Editing a minibinder against a DUF306 protein from Taibaiella soli

The target, a DUF306 domain-containing protein from Taibaiella soli, or possibly one domain of it: MRYLLLFILCISLWSCSTSKTTSKKEPISKDALAQLQDKRWVLQKLPDTTVPKMTKQIYILFDKNGVEVKGFGGCNGFGGSYKTDDKGLHLSNMISTQMWCDYGPVEQKFMHAIQDCDNFIITGDDMQLLKNNKPVAYFTAVYLNN

The starting design, a minibinder of 75 residues: EIANKNLTPEERRAAELVERQVHRFAASDDVPATIELLGQDGESYYFKVRVPPGADPKLPAPIRVGPVLFRLFKQ

Modelled complex:
């Protein structure tokens, strides 16, 4: 009798681990933001374009200090501003150098994708930028030990 | 410093943004730079950016040698 009541209480606590169900809700924006920030997100794929092998990889980094974004687009370095809010992820004030190279076409598509996006999703070390819930760029986090 | 004498308010805002952003390409916040708006189209503003000879060696080589062309994307 007493052990059955303790089992029911443990089952209730295990049912309270429906916090897994709570974690299926929209991620807490502070937690999602922390996962996005201060990582080198290396471009793996664009929907309609093959990303070529490059000596210097295309990447984006969202600065932890707040609102700055920076990276490399294939030919040119770039920088700008970002913010996250209840409407998603927004990039603005994007600036780059204007050098020509053979990777200009992929750079143009990459720069368009990051400026067009309105949200993101992270799964482990993989990140997708989204527009209207559709992926516009696919990234993997790269950790530099230097 | 913005070299253009006659900018519209829109153009001046763009040039001022570029002037702040140039420091992000440098290791030092005190990099003296001259910014000149060259023109614009429906997608972007285009600038020429120059730093003095002998600028901070931490700056990327293109901007140290200068002038360097920059593009500010319109929203």
């Amino acid at each position: 009798m007493r052990y059955l009541l303790l089992f029911i209480l443990c089952i209730s606590l295990w049912s309270c681990s429906t916090s897994k169900t709570t974690s299926k809700k929209e991620p807490i924006s502070k937690d999602a933001l922390a996962q996005l920030q201060d990582k080198r997100w290396v471009l793996q794929k664009l929907p309609d374009t093959t990303v070529p092998k490059m000596t210097k990889q295309i990447y984006i980094l969202f600065d932890k200090n707040g609102v700055e974004v920076k990276g490399f687009g294939g030919c040119n370095g770039f920088g700008g501003s970002y913010k996250t809010d209840d409407k998603g992820l927004h990039l603005s004030n994007m600036i780059s150098t204007q050098m020509w190279c053979d990777y200009g076409p992929v750079e143009q598509k990459f720069m368009h994708a990051i400026q067009d996006c309105d949200n993101f999703i992270i799964t482990g070390d993989d990140m997708q930028l989204l527009k209207n819930n559709k992926p516009v760029a696919y990234f993997t986090a790269v950790y530099l030990n230097n | 410093e913005i070299a253009n004498k006659n900018l519209t308010p829109e153009e001046r805002r763009a040039a001022e943004l570029v002037e702040r952003q140039v420091h992000r390409f440098a290791a030092s916040d005190d990099v003296p730079a001259t910014i000149e708006l060259l023109g614009q189209d429906g997608e972007s503003y285009y600038f020429k950016v120059r730093v003095p000879p002998g600028a901070d060696p931490k700056l990327p080589a293109p901007i140290r040698v200068g002038p360097v062309l920059f593009r500010l994307f319109k929203q």

The site lay along the target's strands and neighboring loops. The binder's third strand paired with the target through backbone hydrogen bonds, joining Leu69 to target Gln98, Arg71 to target Ser96 and Phe73 to target Met94. The binder's first helix lay alongside, facing the target's Asn93, Ile95, Glu68 and the glycine-rich stretch from Gly77 to Gly80. All structures and outcomes here came from computational prediction, and none was measured at the bench. Every mutant was built from the best design so far, called the reference, and compared with it.

The first mutant put leucine in place of Val18 and glutamate in place of Arg64, and it was predicted to be beneficial. Position 18, in the helix, touched target Ile95 before and after, while loop position 64 made no lasting contact in either form. The binder's Phe25 now lay against target Gly79 and Gly80, and its Arg24 gained a hydrogen bond to target Ser81. Leucine's longer reach may have seated the helix better, though neither edit was tested alone. Both were carried into the new reference.

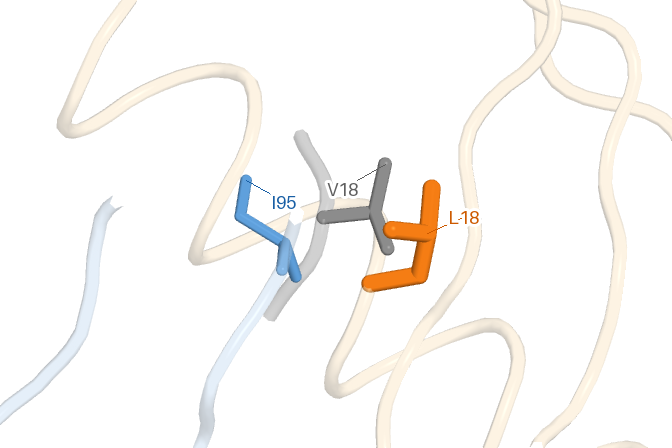
Leucine in place of Val18 beside target Ile95, with the old side chain gray, the new one orange and target residues blue. The close-ups each come from a single predicted structure, whose polar contacts are dashed; some don't hold up in repeat predictions, and the text doesn't count them.

Alanine in place of Phe25, with tyrosine in place of Phe73, gave a large predicted loss. The helix residue Phe25 had covered target Gly79, Gly80 and Ile95, and alanine reached none of them. Glycines leave the backbone exposed, making a flat surface that a ring can cover and a methyl group cannot. Tyr73 kept the backbone bond and the contacts with target Met94, Met111 and Gln115, giving up Ile95. The vacancy at position 25 seemed the likelier cause.

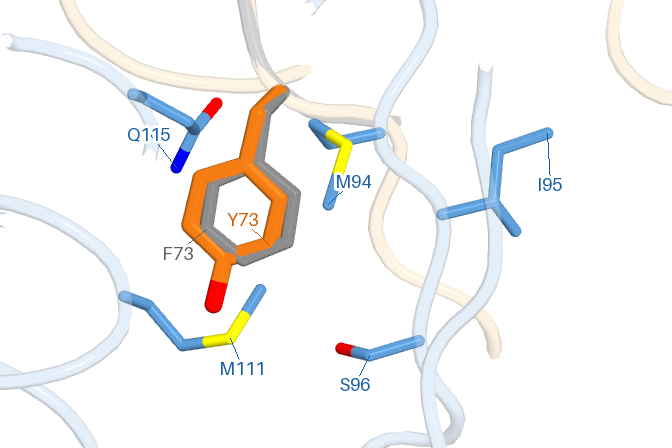
Tyrosine in place of Phe73 among target Met94, Ile95, Met111 and Gln115.

With asparagine in place of Phe25 and leucine in place of Phe73, the mutant was a far poorer predicted binder. It could not be placed reliably on the target, so there were no new contacts to read. Both edits removed rings, one from the target's glycine patch and one from beside its Met94 and Met111, and either loss could have mattered.

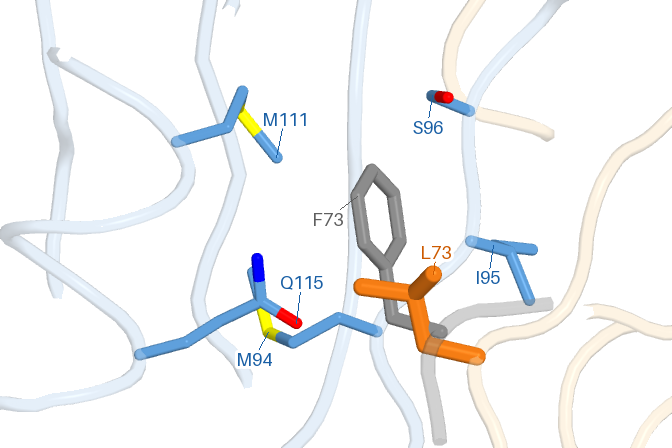
Leucine in place of Phe73, with target Met94, Ile95, Met111 and Gln115.

Alanine in place of Pro60 and glutamine in place of Arg71 were computed to be strongly unfavorable, and the binding position became uncertain. Pro60 had rested on target Gly71 and Gly77, and its ring may also have stiffened the binder's loop. Arg71 had bonded to target Ser96 through its backbone, which glutamine could do too, so that contact offered no explanation.

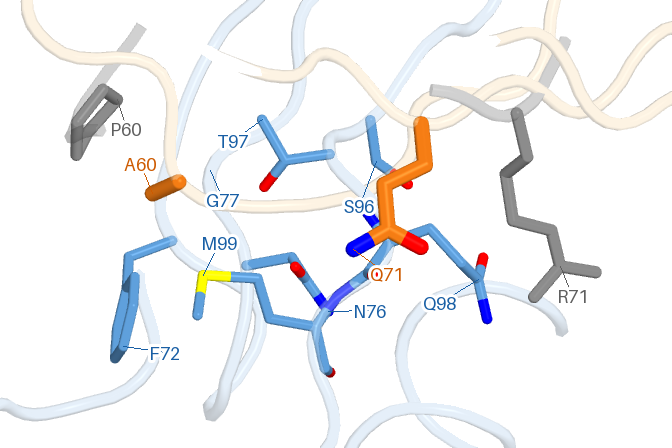
Alanine in place of Pro60 and glutamine in place of Arg71, laid onto the earlier pose near target Phe72, Gly77, Ser96 and Gln98.

Next came arginine in place of both Leu59 and Glu64, a pair expected to reduce affinity. Leu59, in a binder loop, had leaned on target Phe78, whereas the arginine found no partner. Position 64, back to its original residue, still made no contact. The binder's Phe25 shifted toward target Gly77 and Phe78, losing Gly80. A charged side chain was plausibly a poor substitute for leucine against an aromatic ring.

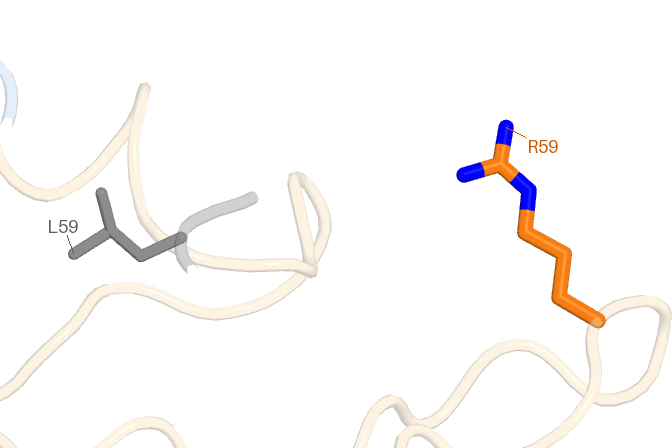
Arginine in place of Leu59, with the old binder laid onto the new pose and no target residue near enough to draw.

A large predicted loss followed from leucine in place of Arg24 and glutamate in place of Phe70, with no trustworthy placement of the binder. From the helix, Arg24 had formed a salt bridge with target Glu68 and a hydrogen bond to target Ser81, and leucine can make neither. From the third strand, Phe70 had covered target Ile95, Ser96 and Thr97, where a carboxylate would probably be costly to bury.

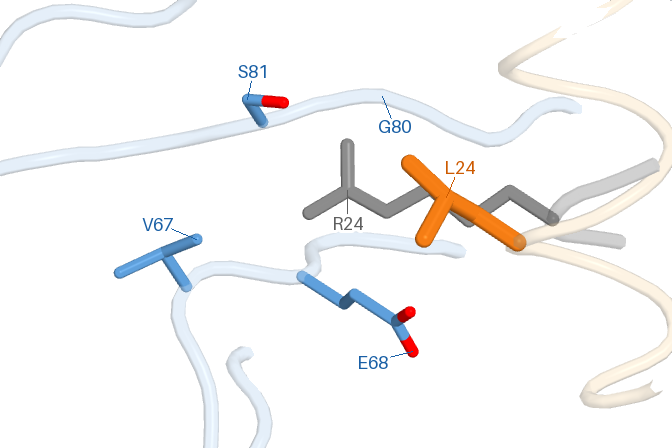
Leucine in place of Arg24, laid onto the earlier pose beside target Glu68, Gly80 and Ser81.

Lysine in place of Glu64, together with glutamine in place of Arg71, was predicted to be severely deleterious. The binder again had no dependable position. Glu64 had not engaged the target, so the contacts did not account for this. Gln71 had now appeared with different partners and the same result, which cast suspicion on it without isolating it.

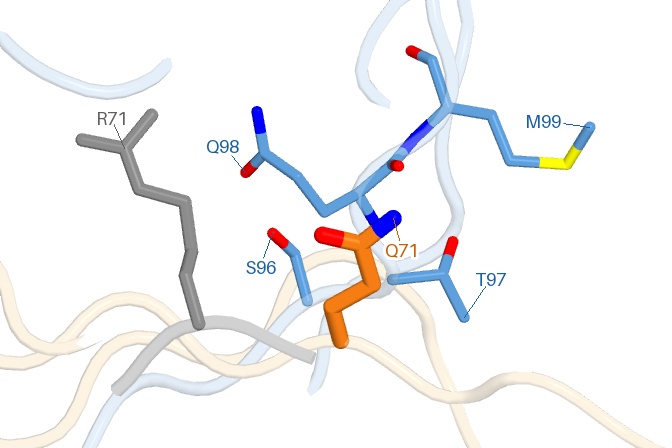
Glutamine in place of Arg71, laid onto the earlier pose by target Ser96, Thr97, Gln98 and Met99.

Serine in place of Phe25 and glutamine in place of Val68 made a poorer predicted binder. Binder position 68, on the third strand, only grazed target Thr97 with either side chain. Serine lost the ring's hold on target Gly79, Gly80 and Ile95, and the binder's Leu59 and Pro60 slipped off target Phe78 and Gly71, as they had in the Ala25 mutant. This suggested that the ring helped position the loop as well.

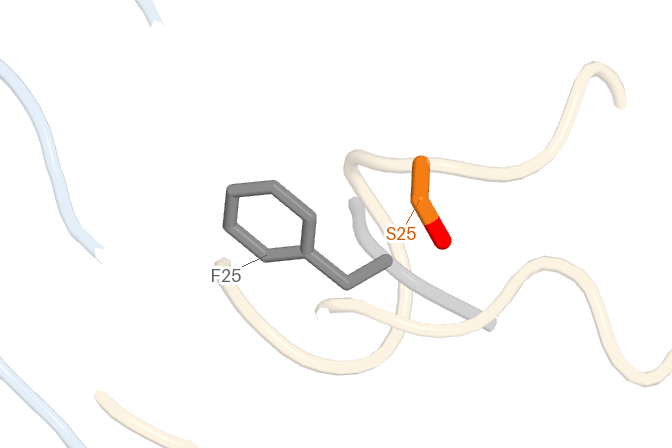
Serine in place of Phe25, with the old binder laid onto the new pose and no target residue within drawing distance.

Another mutant carried histidine in place of Phe25 and arginine in place of Glu64, and was expected to reduce affinity sharply. No reliable complex emerged. Histidine is flat but smaller and more polar than phenylalanine, so it may have covered the target's glycines poorly. The reversal at position 64 could also have contributed.

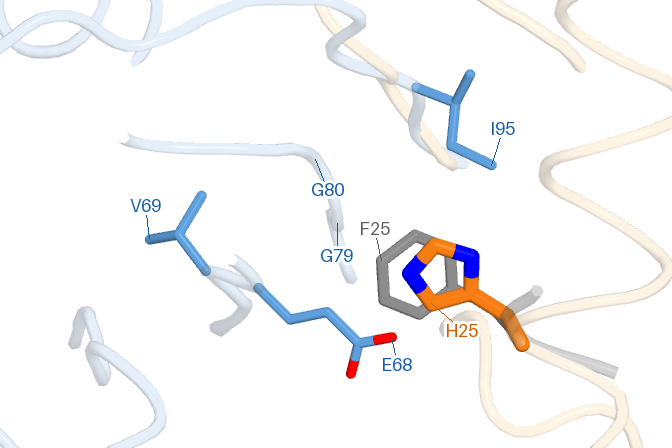
Histidine in place of Phe25, laid onto the earlier pose near target Glu68, Gly79, Gly80 and Ile95.

Phenylalanine in place of Leu17 and leucine in place of Arg71 were computed to be highly unfavorable, leaving the binder's placement unresolved. Leu17 had touched target Asn93 from the helix, where a rigid ring might have been crowded. Leucine at 71 could in principle keep the backbone bond to target Ser96, but it lacked arginine's length and charge.

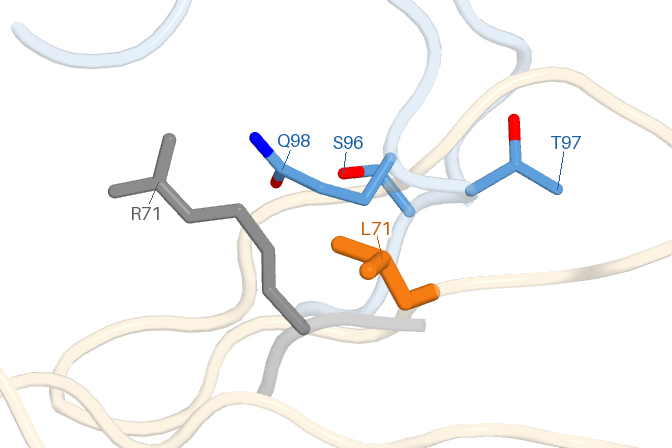
Leucine in place of Arg71, laid onto the earlier pose with target Ser96, Thr97 and Gln98.

Glutamine in place of Leu18, combined with phenylalanine in place of Tyr46, brought a steep predicted loss. The model found no convincing arrangement of the pair. Leu18 had met target Ile95, a nonpolar partner that an amide would probably suit less well. Tyr46, on the binder's second strand, had touched target Gln98, and the edit took away only its hydroxyl.

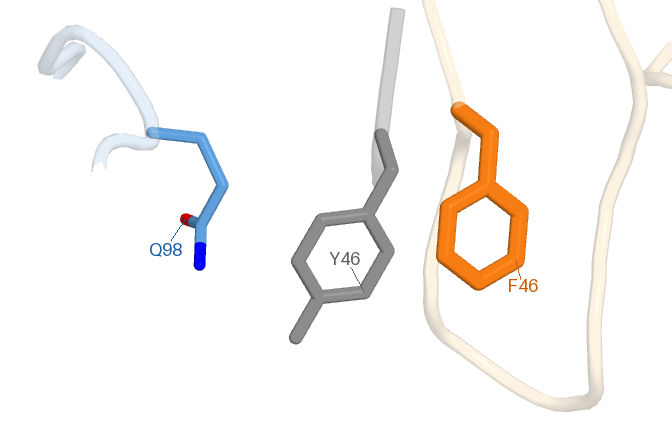
Phenylalanine in place of Tyr46, laid onto the earlier pose next to target Gln98.

The pairing of phenylalanine in place of Leu17 with leucine in place of Phe73 was predicted to be strongly deleterious. Without a credible complex, the fate of their contacts, with target Asn93 and with target Met94, Ile95, Met111 and Gln115 respectively, was unknown. Each edit had already appeared in a much poorer mutant, so the blame could not be divided.

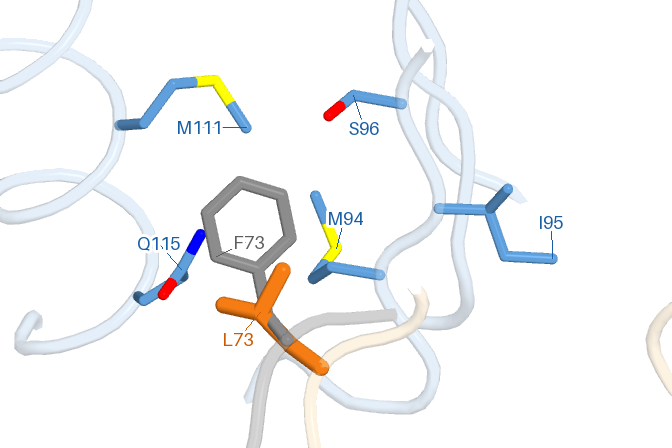
Leucine in place of Phe73, shown with target Met94, Ser96, Met111 and Gln115.

Serine in place of Leu59 and threonine in place of Arg71 yielded a much poorer predicted binder. Thr71 kept the backbone bond to target Ser96 and added a hydrogen bond to target Gln98. Ser59, however, lost target Phe78, while the binder's Phe25 and Pro60 lost target Gly80 and Gly71. The added polar contact apparently did not make up for the lost packing.

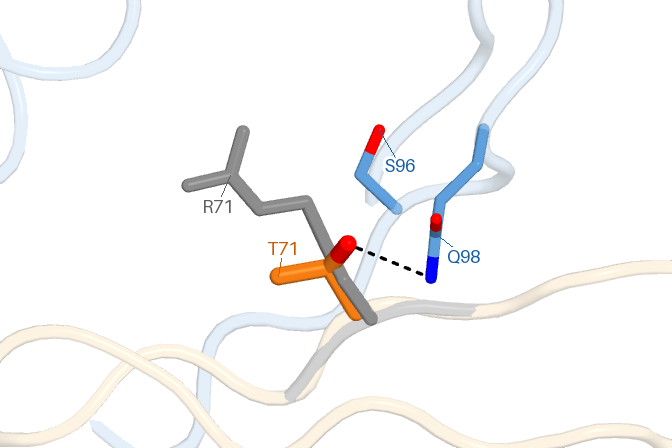
Threonine in place of Arg71 beside target Ser96 and Gln98.

For methionine in place of Phe25 with tyrosine in place of Phe73, the result was a large predicted loss. Tyr73 again held target Met94, Met111 and Gln115 but not Ile95. Met25 still reached target Ile95 but left the glycines uncovered, and the loop contacts with target Phe78 and Gly71 disappeared. A flexible nonpolar chain seemed unable to stand in for a flat ring.

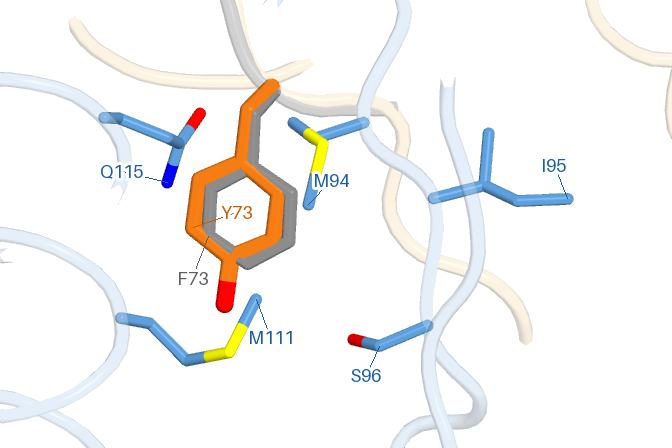
Tyrosine in place of Phe73, surrounded by target Met94, Ile95, Met111 and Gln115.

Methionine in place of Glu1 and lysine in place of Pro62 were expected to reduce affinity greatly, and the binder could not be positioned with confidence. Neither original residue had held a lasting contact with the target, so the contacts gave no reason. Removing the proline may have altered the shape of the loop that also carried Leu59 and Pro60.

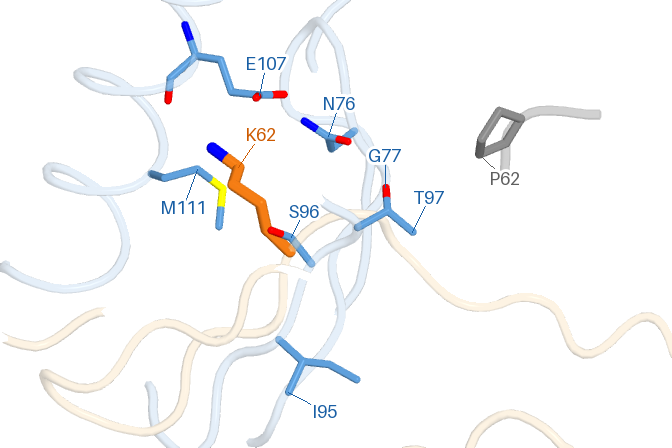
Lysine in place of Pro62, laid onto the earlier pose near target Asn76, Gly77, Ile95 and Thr97.

Leucine in place of Val22, along with tyrosine in place of Glu64, was computed to be very unfavorable. Val22 had just brushed target Ile95 from the helix, and neither new side chain engaged the target. The binder shifted, losing its contacts with target Gly80, Phe78 and Gly71. Extra bulk at either position may have disturbed how the helix and loop sat.

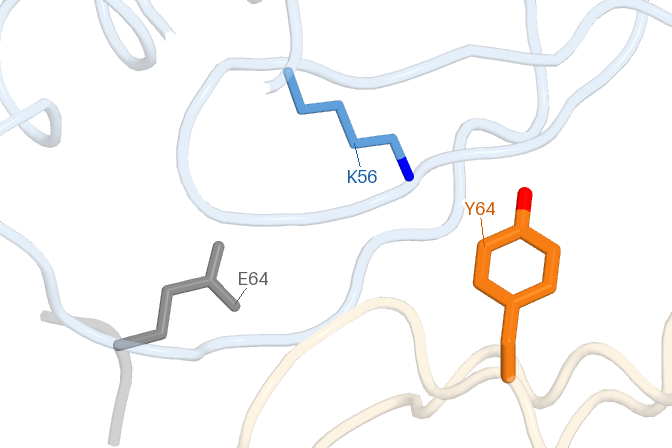
Tyrosine in place of Glu64 near target Lys56, with the old binder laid onto the new pose.

Phenylalanine in place of Ala27 and tyrosine in place of Phe73 were expected to enhance affinity. Position 27, in a loop, made no lasting target contact before or after. Tyr73 behaved as it had earlier, keeping target Met94, Met111 and Gln115 and releasing Ile95. The binder's Leu59 gained target Gly77, its Pro60 traded target Gly71 for Phe72, and its Arg24 lost the bond to target Ser81. Phe27 may have acted indirectly, though neither edit could be credited alone. The result supported the idea that the earlier Tyr73 mutants had suffered from losing Phe25. Both edits joined the reference.

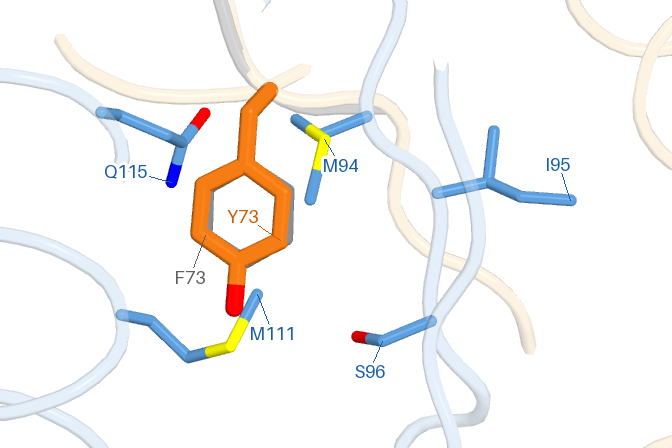
Tyrosine in place of Phe73, with target Met94, Ile95, Ser96, Met111 and Gln115.

Glycine in place of Ser44 and aspartate in place of Val65 were predicted to be neutral. Neither position, in the second strand and a loop respectively, engaged the target before or after. New contacts appeared elsewhere, including hydrogen bonds from binder Glu43 to target His112 and from binder Arg71 to target Gln98, but they brought no clear benefit. The reference stayed as it was.

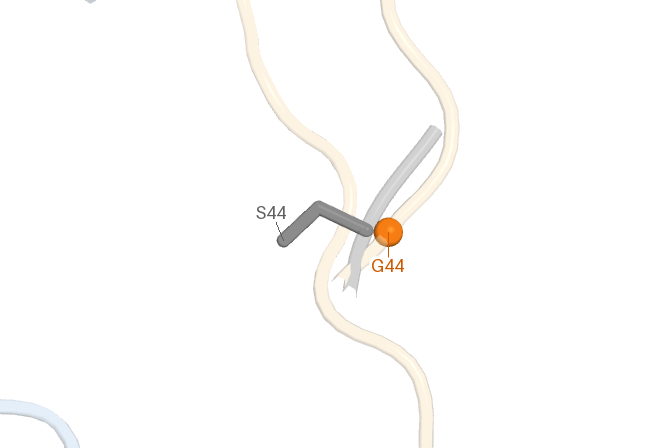
Glycine in place of Ser44, with no target residue close enough to draw.

The best design overall carried Leu18, Phe27, Glu64 and Tyr73. It was a far better predicted binder than the start, with a confidently modelled interface.

Its sequence was: EIANKNLTPEERRAAELLERQVHRFAFSDDVPATIELLGQDGESYYFKVRVPPGADPKLPAPIEVGPVLFRLYKQ

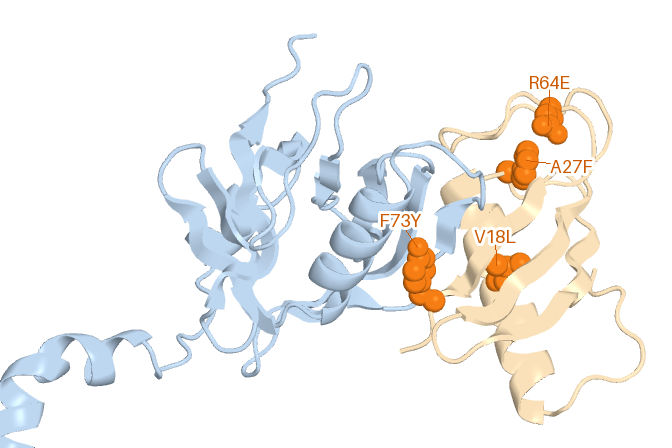
The whole final complex, with the target pale blue, the binder pale orange and side chains that differ from the start as orange spheres.

Because the edits came in pairs, the preferences at individual positions remained inferences. The predictions favored a binder strand whose positions 69, 71 and 73 paired with the backbone of target Gln98, Ser96 and Met94. On that strand they favored phenylalanine at 70 over target Ile95 to Thr97, arginine at 71 for reasons the contacts left unclear, and an aromatic ring at 73 against target Met94, Met111 and Gln115. In the helix they favored leucines at 17 and 18 against target Asn93 and Ile95, arginine at 24 opposite target Glu68, and above all phenylalanine at 25 over target Gly79 and Gly80. In the loop, Leu59 and Pro60 supplied nonpolar contact with target Phe78, Gly77 and Phe72, and Pro62 met target Met99.

The predictions disfavored smaller, polar or flexible replacements for Phe25, polar or charged side chains at 18, 59 and 70, leucine at 73, added bulk at 17 or 22, and the loss of Arg24, Arg71 or either of those loop prolines. What they favored throughout was close nonpolar coverage of the target's glycine patch and Ile95 beside an intact strand pairing, and extra hydrogen bonds were no substitute for it.